The target is a small protein annotated as containing a carrier domain, and the sequence used may be only one domain of it.

Target sequence: MPENAELRKVADFLATQPAAAEVTYDDLTRAKTREELGISSLNMILILVNYLKEHTGGTVALKPEWVSRLNDVEGILSVFREIDRESRTAASA

The binder was a 122-residue nanobody, numbered sequentially rather than by an antibody scheme.

Starting design: QVQLQESGGGLVQAGGSLRLSCAASGNISSYFLVGWYRQAPGKERELVAGILSDGSTEYADSVKGRFTISRDNAKNTVYLQMNSLKPEDTAVYYCAVIEVRIGSSSDDYIYWGQGTQVTVSS

Predicted starting complex, target first:
Amino acid sequence: MPENAELRKVADFLATQPAAAEVTYDDLTRAKTREELGISSLNMILILVNYLKEHTGGTVALKPEWVSRLNDVEGILSVFREIDRESRTAASA
Amino acid sequence: QVQLQESGGGLVQAGGSLRLSCAASGNISSYFLVGWYRQAPGKERELVAGILSDGSTEYADSVKGRFTISRDNAKNTVYLQMNSLKPEDTAVYYCAVIEVRIGSSSDDYIYWGQGTQVTVSS
């Protein structure tokens, strides 16, 4: 099956984060929950904050509704996707 | 601006208890997460416990069953009750808050306290 570019991007970022450094692309394809990846909710939120700082320069708001979406892998991917989309819109404005 | 002040640290014998407090100056009426981290000499800062905006709590495996995080919204204060303390719990404990509202630049997502020392003697 062709590699998912979006999934690869997330895996590469997680590899730079101490709390997720052991998570691989294959883990993301297999796991359904954040817990299966070995990442606590608090650490996942910190990882997300780091992504916001590094990839949007702080132009994208941290949204409270993301908390419940970070419990599973599809939710995590959807949040990263939303951040990327918001970043492009903020830059165009 | 949110300023965080930790208190309640100190020296305690193994098996003892301490209660840490983190009082916020300013308004934290809406926060994404509030929590405690700790850092022992020569080690990375690590998660201890947190409360998410939906009220759910989370603990590091090393402290589950021994530590309890709670908050008092009227006092704008977060607590960490630490029971059955072990020498391995010796560290500087930091309070952290992630607010819902973003400041102006990349550095406004999270606020850290100055830290309070906890020392557990054998």

The site combined a helical face, including target I45, V49 and K53, with a loop from G57 to K63 and a short helix bearing P64 and V67. Every structure and binding verdict here came from computation, not experiment. Each candidate made one change to the reference, the best design up to that point.

## Candidate 1: Y109N

Binder Y109, in CDR3, lay against target V49, L52, K53, G58 and L62 and hydrogen-bonded to the V60 backbone. With asparagine there, the design was about as likely to bind, by the model. N109 only grazed target L46, V49 and K53, but the nanobody docked differently, which may have offset the missing ring.

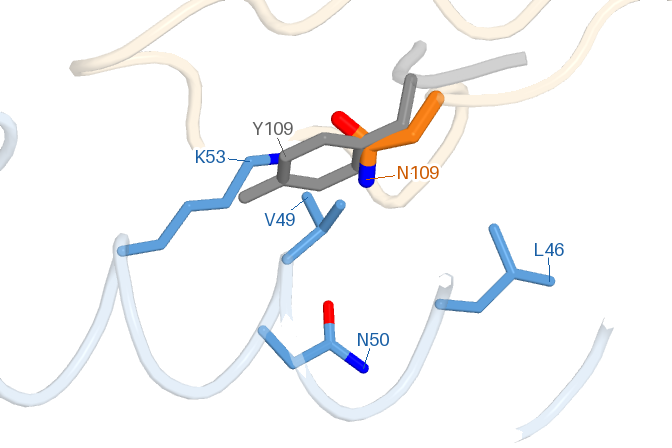
Y109N (old side chain gray, new orange) near target L46, V49, N50 and K53 (blue), with the old binder overlaid on the new pose. Throughout, dashed lines are the polar contacts of just the one model drawn; the description keeps to bonds found in a majority of the models.

## Candidate 2: I102Y

CDR3 residue I102 rested on target A61. Tyrosine left the predicted chance of binding essentially unchanged. It also rested on A61, so the larger ring apparently found nothing more to grip.

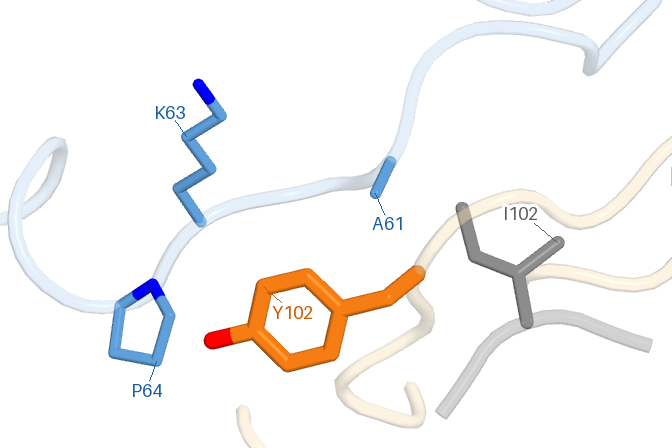
I102Y beside target A61, K63 and P64.

## Candidate 3: S106P

S106, also in CDR3, brushed target G57 and G58. The model rated proline there no more or less likely to bind. P106 met target K53 and binder I102 reached G58, while binder Y109 lost target L52, G58 and its bond to V60. Gains and losses probably cancelled.

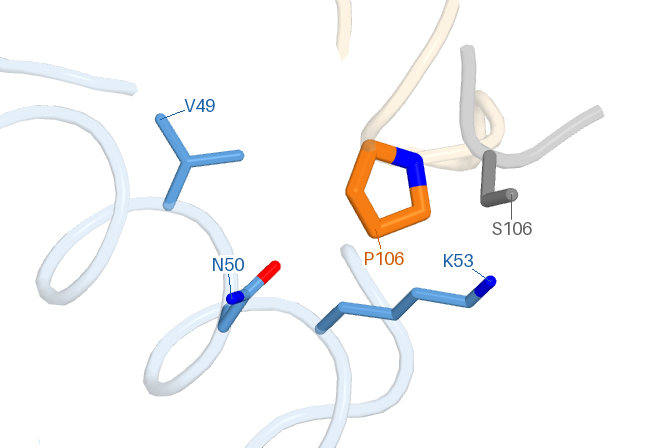
S106P with target V49, N50 and K53.

## Candidate 4: S106N

The same serine, at the fringe of target G57 and G58, became asparagine. Predicted binding held level. N106 made no lasting contact, suggesting that the position contributed little in this pose.

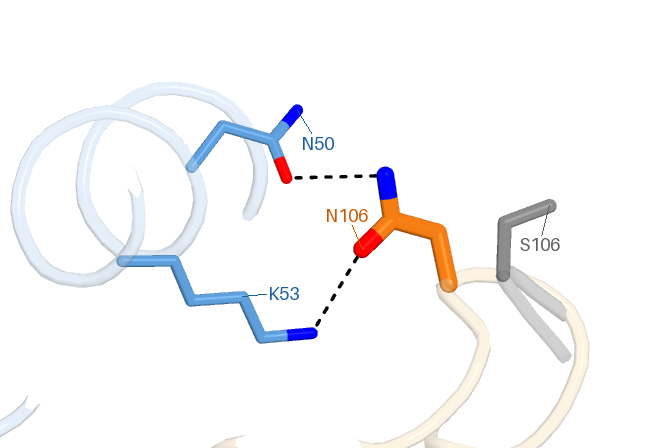
S106N near target N50 and K53.

## Candidate 5: G50E

G50, in CDR2, only skimmed target L42. The glutamate version was, by the model, as likely to bind as the reference. E50 hydrogen-bonded to target S41, and in a shifted pose binder E58 formed a salt bridge with target R34. However, framework Y37 and L47 left target L46 and L42, so the polar gains seem to have cost hydrophobic packing.

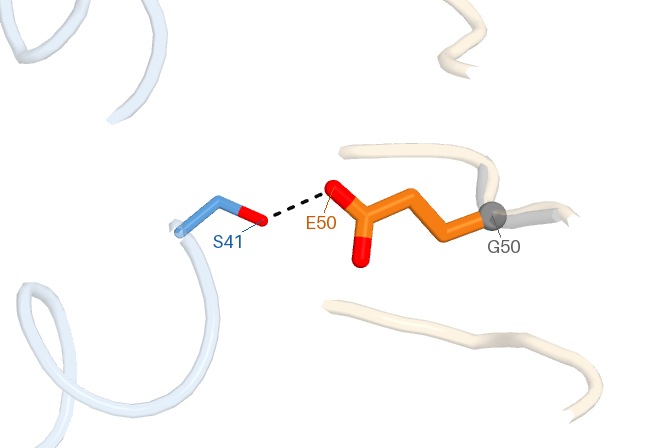
G50E next to target S41.

## Candidate 6: F32Y

CDR1 residue F32 sat among target I45, L62, K63, P64 and V67. Adding a hydroxyl made no real difference to the modelled likelihood of binding. Y32 kept only P64 and V67, and binder L33 lost target I45. An aromatic ring against that short helix was perhaps enough.

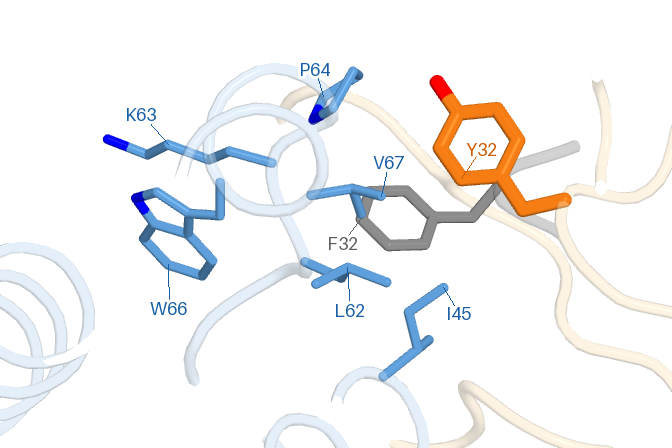
F32Y among target I45, L62, K63, P64, W66 and V67.

## Candidate 7: E58L

E58, in CDR2, touched target S41 and L42 and hydrogen-bonded to the S41 backbone. Leucine produced a tie in predicted binding. The nanobody adopted another pose, with L58 on target V67, so the tie said little about the original bond's worth.

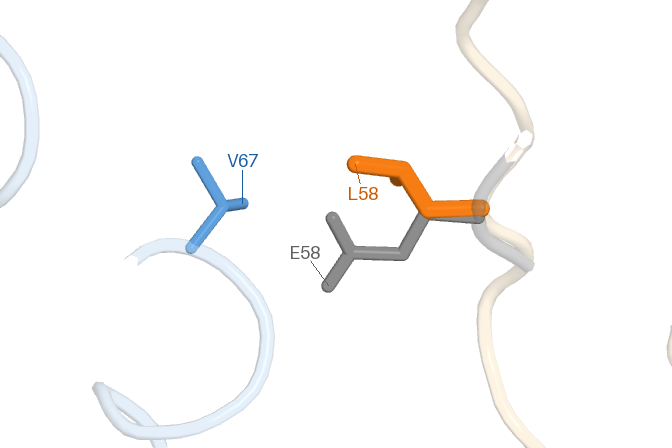
E58L with target V67.

## Candidate 8: I98E

CDR3 residue I98 leaned on target V49. With glutamate, the design was less likely to bind, by the model. No reliable pose emerged, plausibly because a charge is costly to bury against a hydrophobic surface.

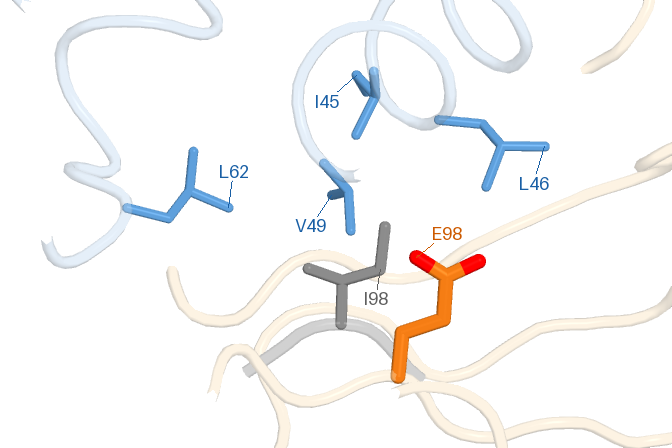
I98E near target I45, L46, V49 and L62.

## Candidate 9: V100M

V100, in CDR3, contacted target P64. The model judged the methionine variant more likely to bind, and it became the reference. The pose shifted, and the M100 backbone hydrogen-bonded to that of target L62. Binder D54, E58 and R101 picked up target P64, V67 and T59, respectively, while Y109 loosened its hold. Removing valine's branch near the main chain may have let the backbones meet.

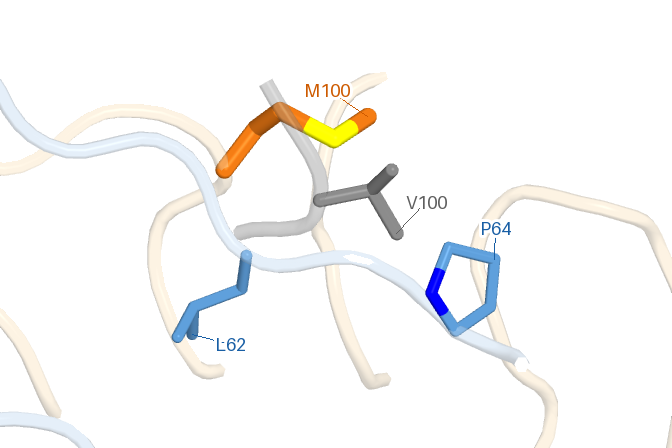
V100M beside target L62 and P64.

## Candidate 10: I98Y

In the V100M reference, binder I98 lightly touched target I45 and L62. Tyrosine made binding far less likely, by the model. The complex could not be placed with confidence. Taken with I98E, this suggested a space too tight for a large ring and too nonpolar for a charge.

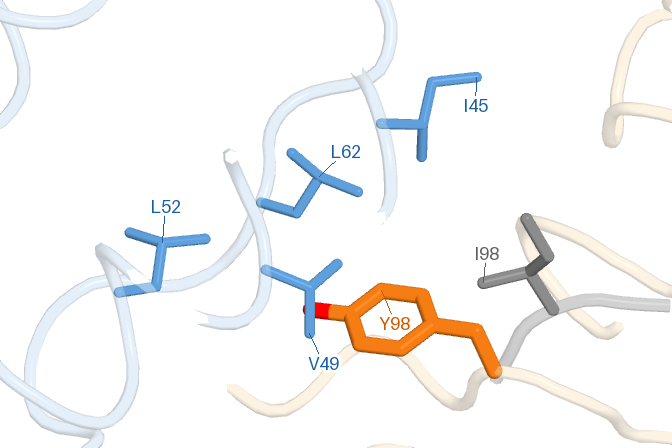
I98Y near target I45, V49, L52 and L62.

## Candidate 11: S106W

Binder S106 now made a backbone hydrogen bond to target K53. The predicted likelihood of binding fell with tryptophan. W106 lost the bond and merely grazed K53. Since proline and asparagine had been tolerated earlier, bulk was the likelier problem.

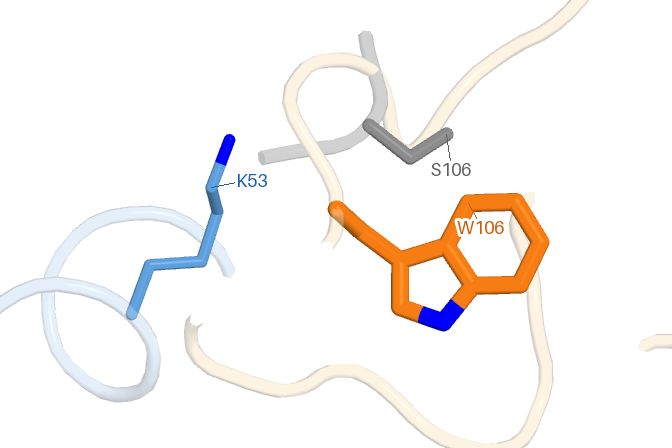
S106W beside target K53.

## Candidate 12: L33Y

L33, in CDR1, was in faint contact with target I45. The tyrosine candidate came out less likely to bind in the model. Y33 reached target L42, but the pose moved and binder M100 lost its backbone bond with target L62. The larger ring may have nudged CDR3 out of register.

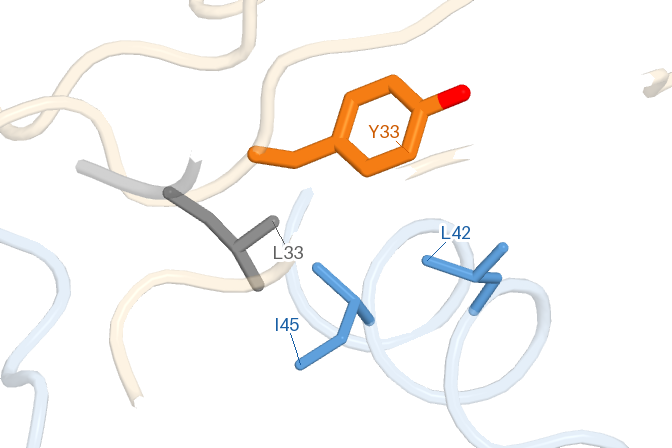
L33Y with target L42 and I45.

## Candidate 13: F32V

Binder F32 covered target L62 and P64 in this reference. Shrinking it to valine lowered the computed chance of binding. V32 retained only L62, and the pose shifted, breaking the M100 backbone bond. A new salt bridge from binder D108 to target K53 did not compensate. As tyrosine had been tolerated, the position appeared to need a ring's breadth.

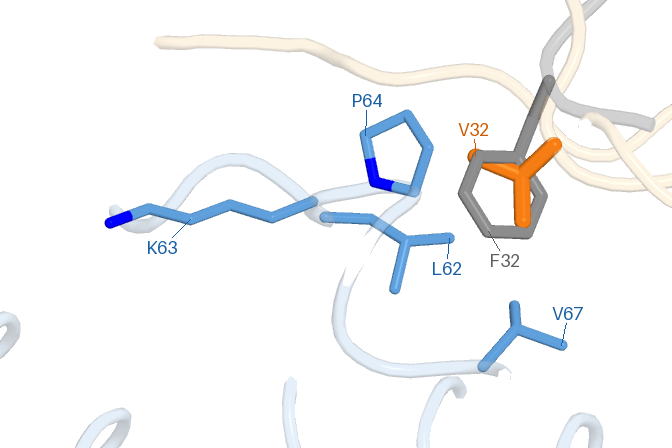
F32V among target L62, K63, P64 and V67.

## Candidate 14: S53T

CDR2 residue S53 just reached target P64. By the model, threonine left the design less likely to bind. T53 actually sat more firmly against P64, so the contacts did not explain the decline.

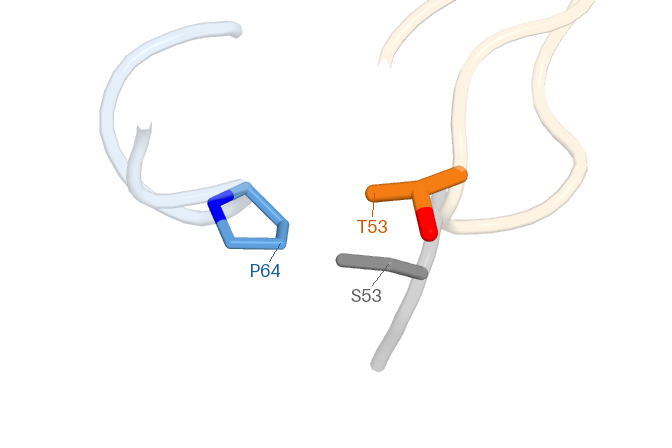
S53T next to target P64.

## Candidate 15: M100Q

Binder M100 paired its backbone with that of target L62. Glutamine was about equally likely to bind, by the model, and methionine stayed. Q100 kept the pairing and added a hydrogen bond to the L62 backbone, while binder I102 lost target V49. An unbranched start to the side chain seemed to matter more than its polarity.

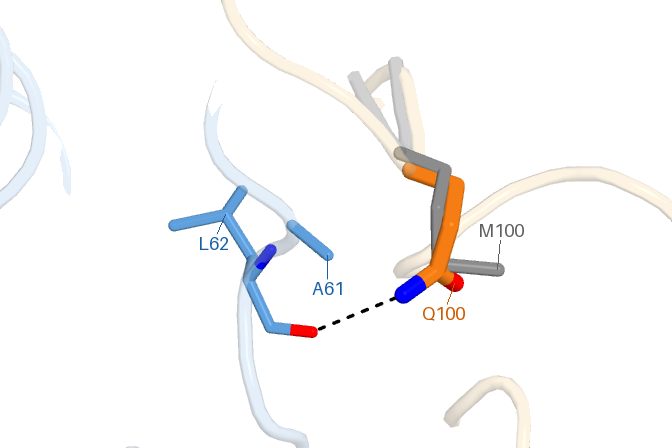
M100Q with target A61 and L62.

## Candidate 16: E99P

E99, in CDR3, had only glancing contact with target L62. Proline made the design more likely to bind, by the model, and E99P/V100M became the reference. P99 touched no more than glutamate had, but binder F32 and I98 settled onto target V49, and M100 onto P64, while the D54, E58 and R101 contacts gained with V100M lapsed. Proline probably worked indirectly, stiffening CDR3 in a useful shape.

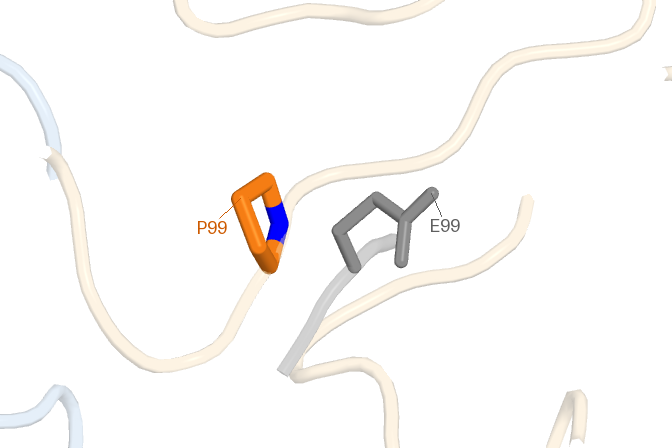
E99P, with no target residue close enough to be drawn.

## Candidate 17: S106T

Binder S106, still making its backbone bond to target K53, became threonine. The modelled prospect of binding hardly moved. T106 lost the bond and only brushed K53, supporting the view that tryptophan's size, rather than the missing bond, had hurt.

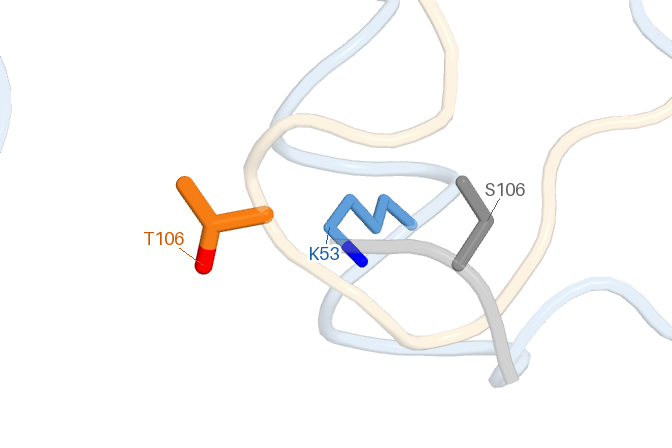
S106T near target K53.

## Candidate 18: P99G

Binder P99 lay at the edge of target L62. With glycine, the model found the design far less likely to bind. G99 stayed equally marginal, but binder F32, E58 and M100 lost target V49, I45 and P64, respectively. New contacts, including a backbone bond between binder I102 and target V60, did not make up for it. The order of proline, glutamate and glycine fitted a preference for a rigid loop.

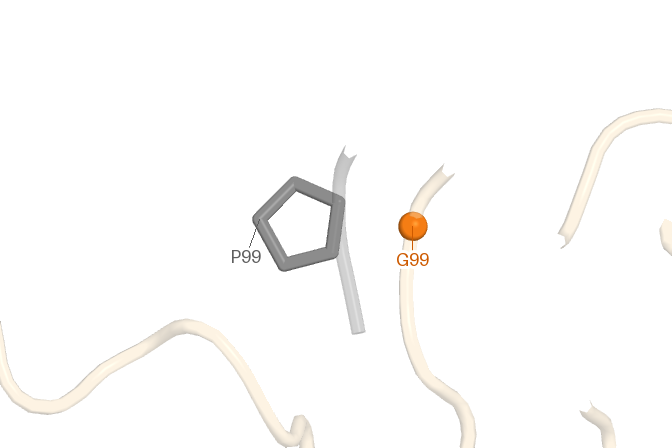
P99G, with no target residue within drawing range.

## Candidate 19: D54N

D54, in CDR2, had no persistent target contact in this reference. Asparagine raised the predicted likelihood of binding and was kept. N54 rested on target P64, although binder M100 let go of P64 and S104 lost a hydrogen bond to the target G57 backbone. Removing a negative charge near target E65 may have eased the approach.

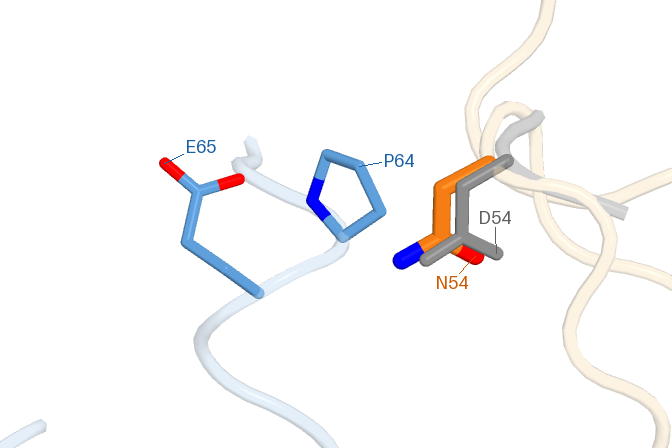
D54N beside target P64 and E65.

## The final design and the target's preferences

The best design overall, D54N/E99P/V100M, was far more likely to bind than the start, by the model, and its interface was confidently predicted.

Final sequence: QVQLQESGGGLVQAGGSLRLSCAASGNISSYFLVGWYRQAPGKERELVAGILSNGSTEYADSVKGRFTISRDNAKNTVYLQMNSLKPEDTAVYYCAVIPMRIGSSSDDYIYWGQGTQVTVSS

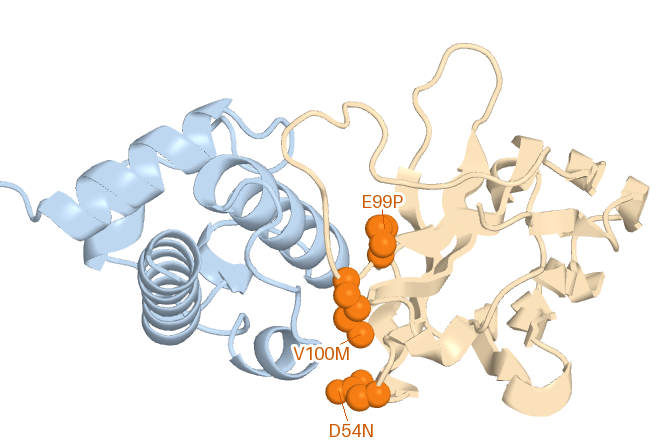
The final complex, with the target pale blue, the binder pale orange and the changed side chains as orange spheres.

The predictions favored hydrophobic cover for the helices: an aromatic ring at binder position 32, spanning target I45, V49, L62, K63, P64 and V67, and a compact aliphatic residue at 98, against V49. Binder L47 covered target L42 and L46, and binder L52 covered V67, though neither was varied. Binder E58 and Y109 hydrogen-bonded to target S41 and N50, but earlier replacements had scored evenly in other poses.

Along the target loop, the model favored backbone hydrogen bonds, from binder M100, R101 and I102 to target L62, T59 and G58. It preferred methionine or glutamine at binder 100, rigid proline at 99 and neutral asparagine at 54. It disfavored glutamate or tyrosine at 98, glycine at 99, valine at 32, tyrosine at 33, threonine at 53 and tryptophan at 106.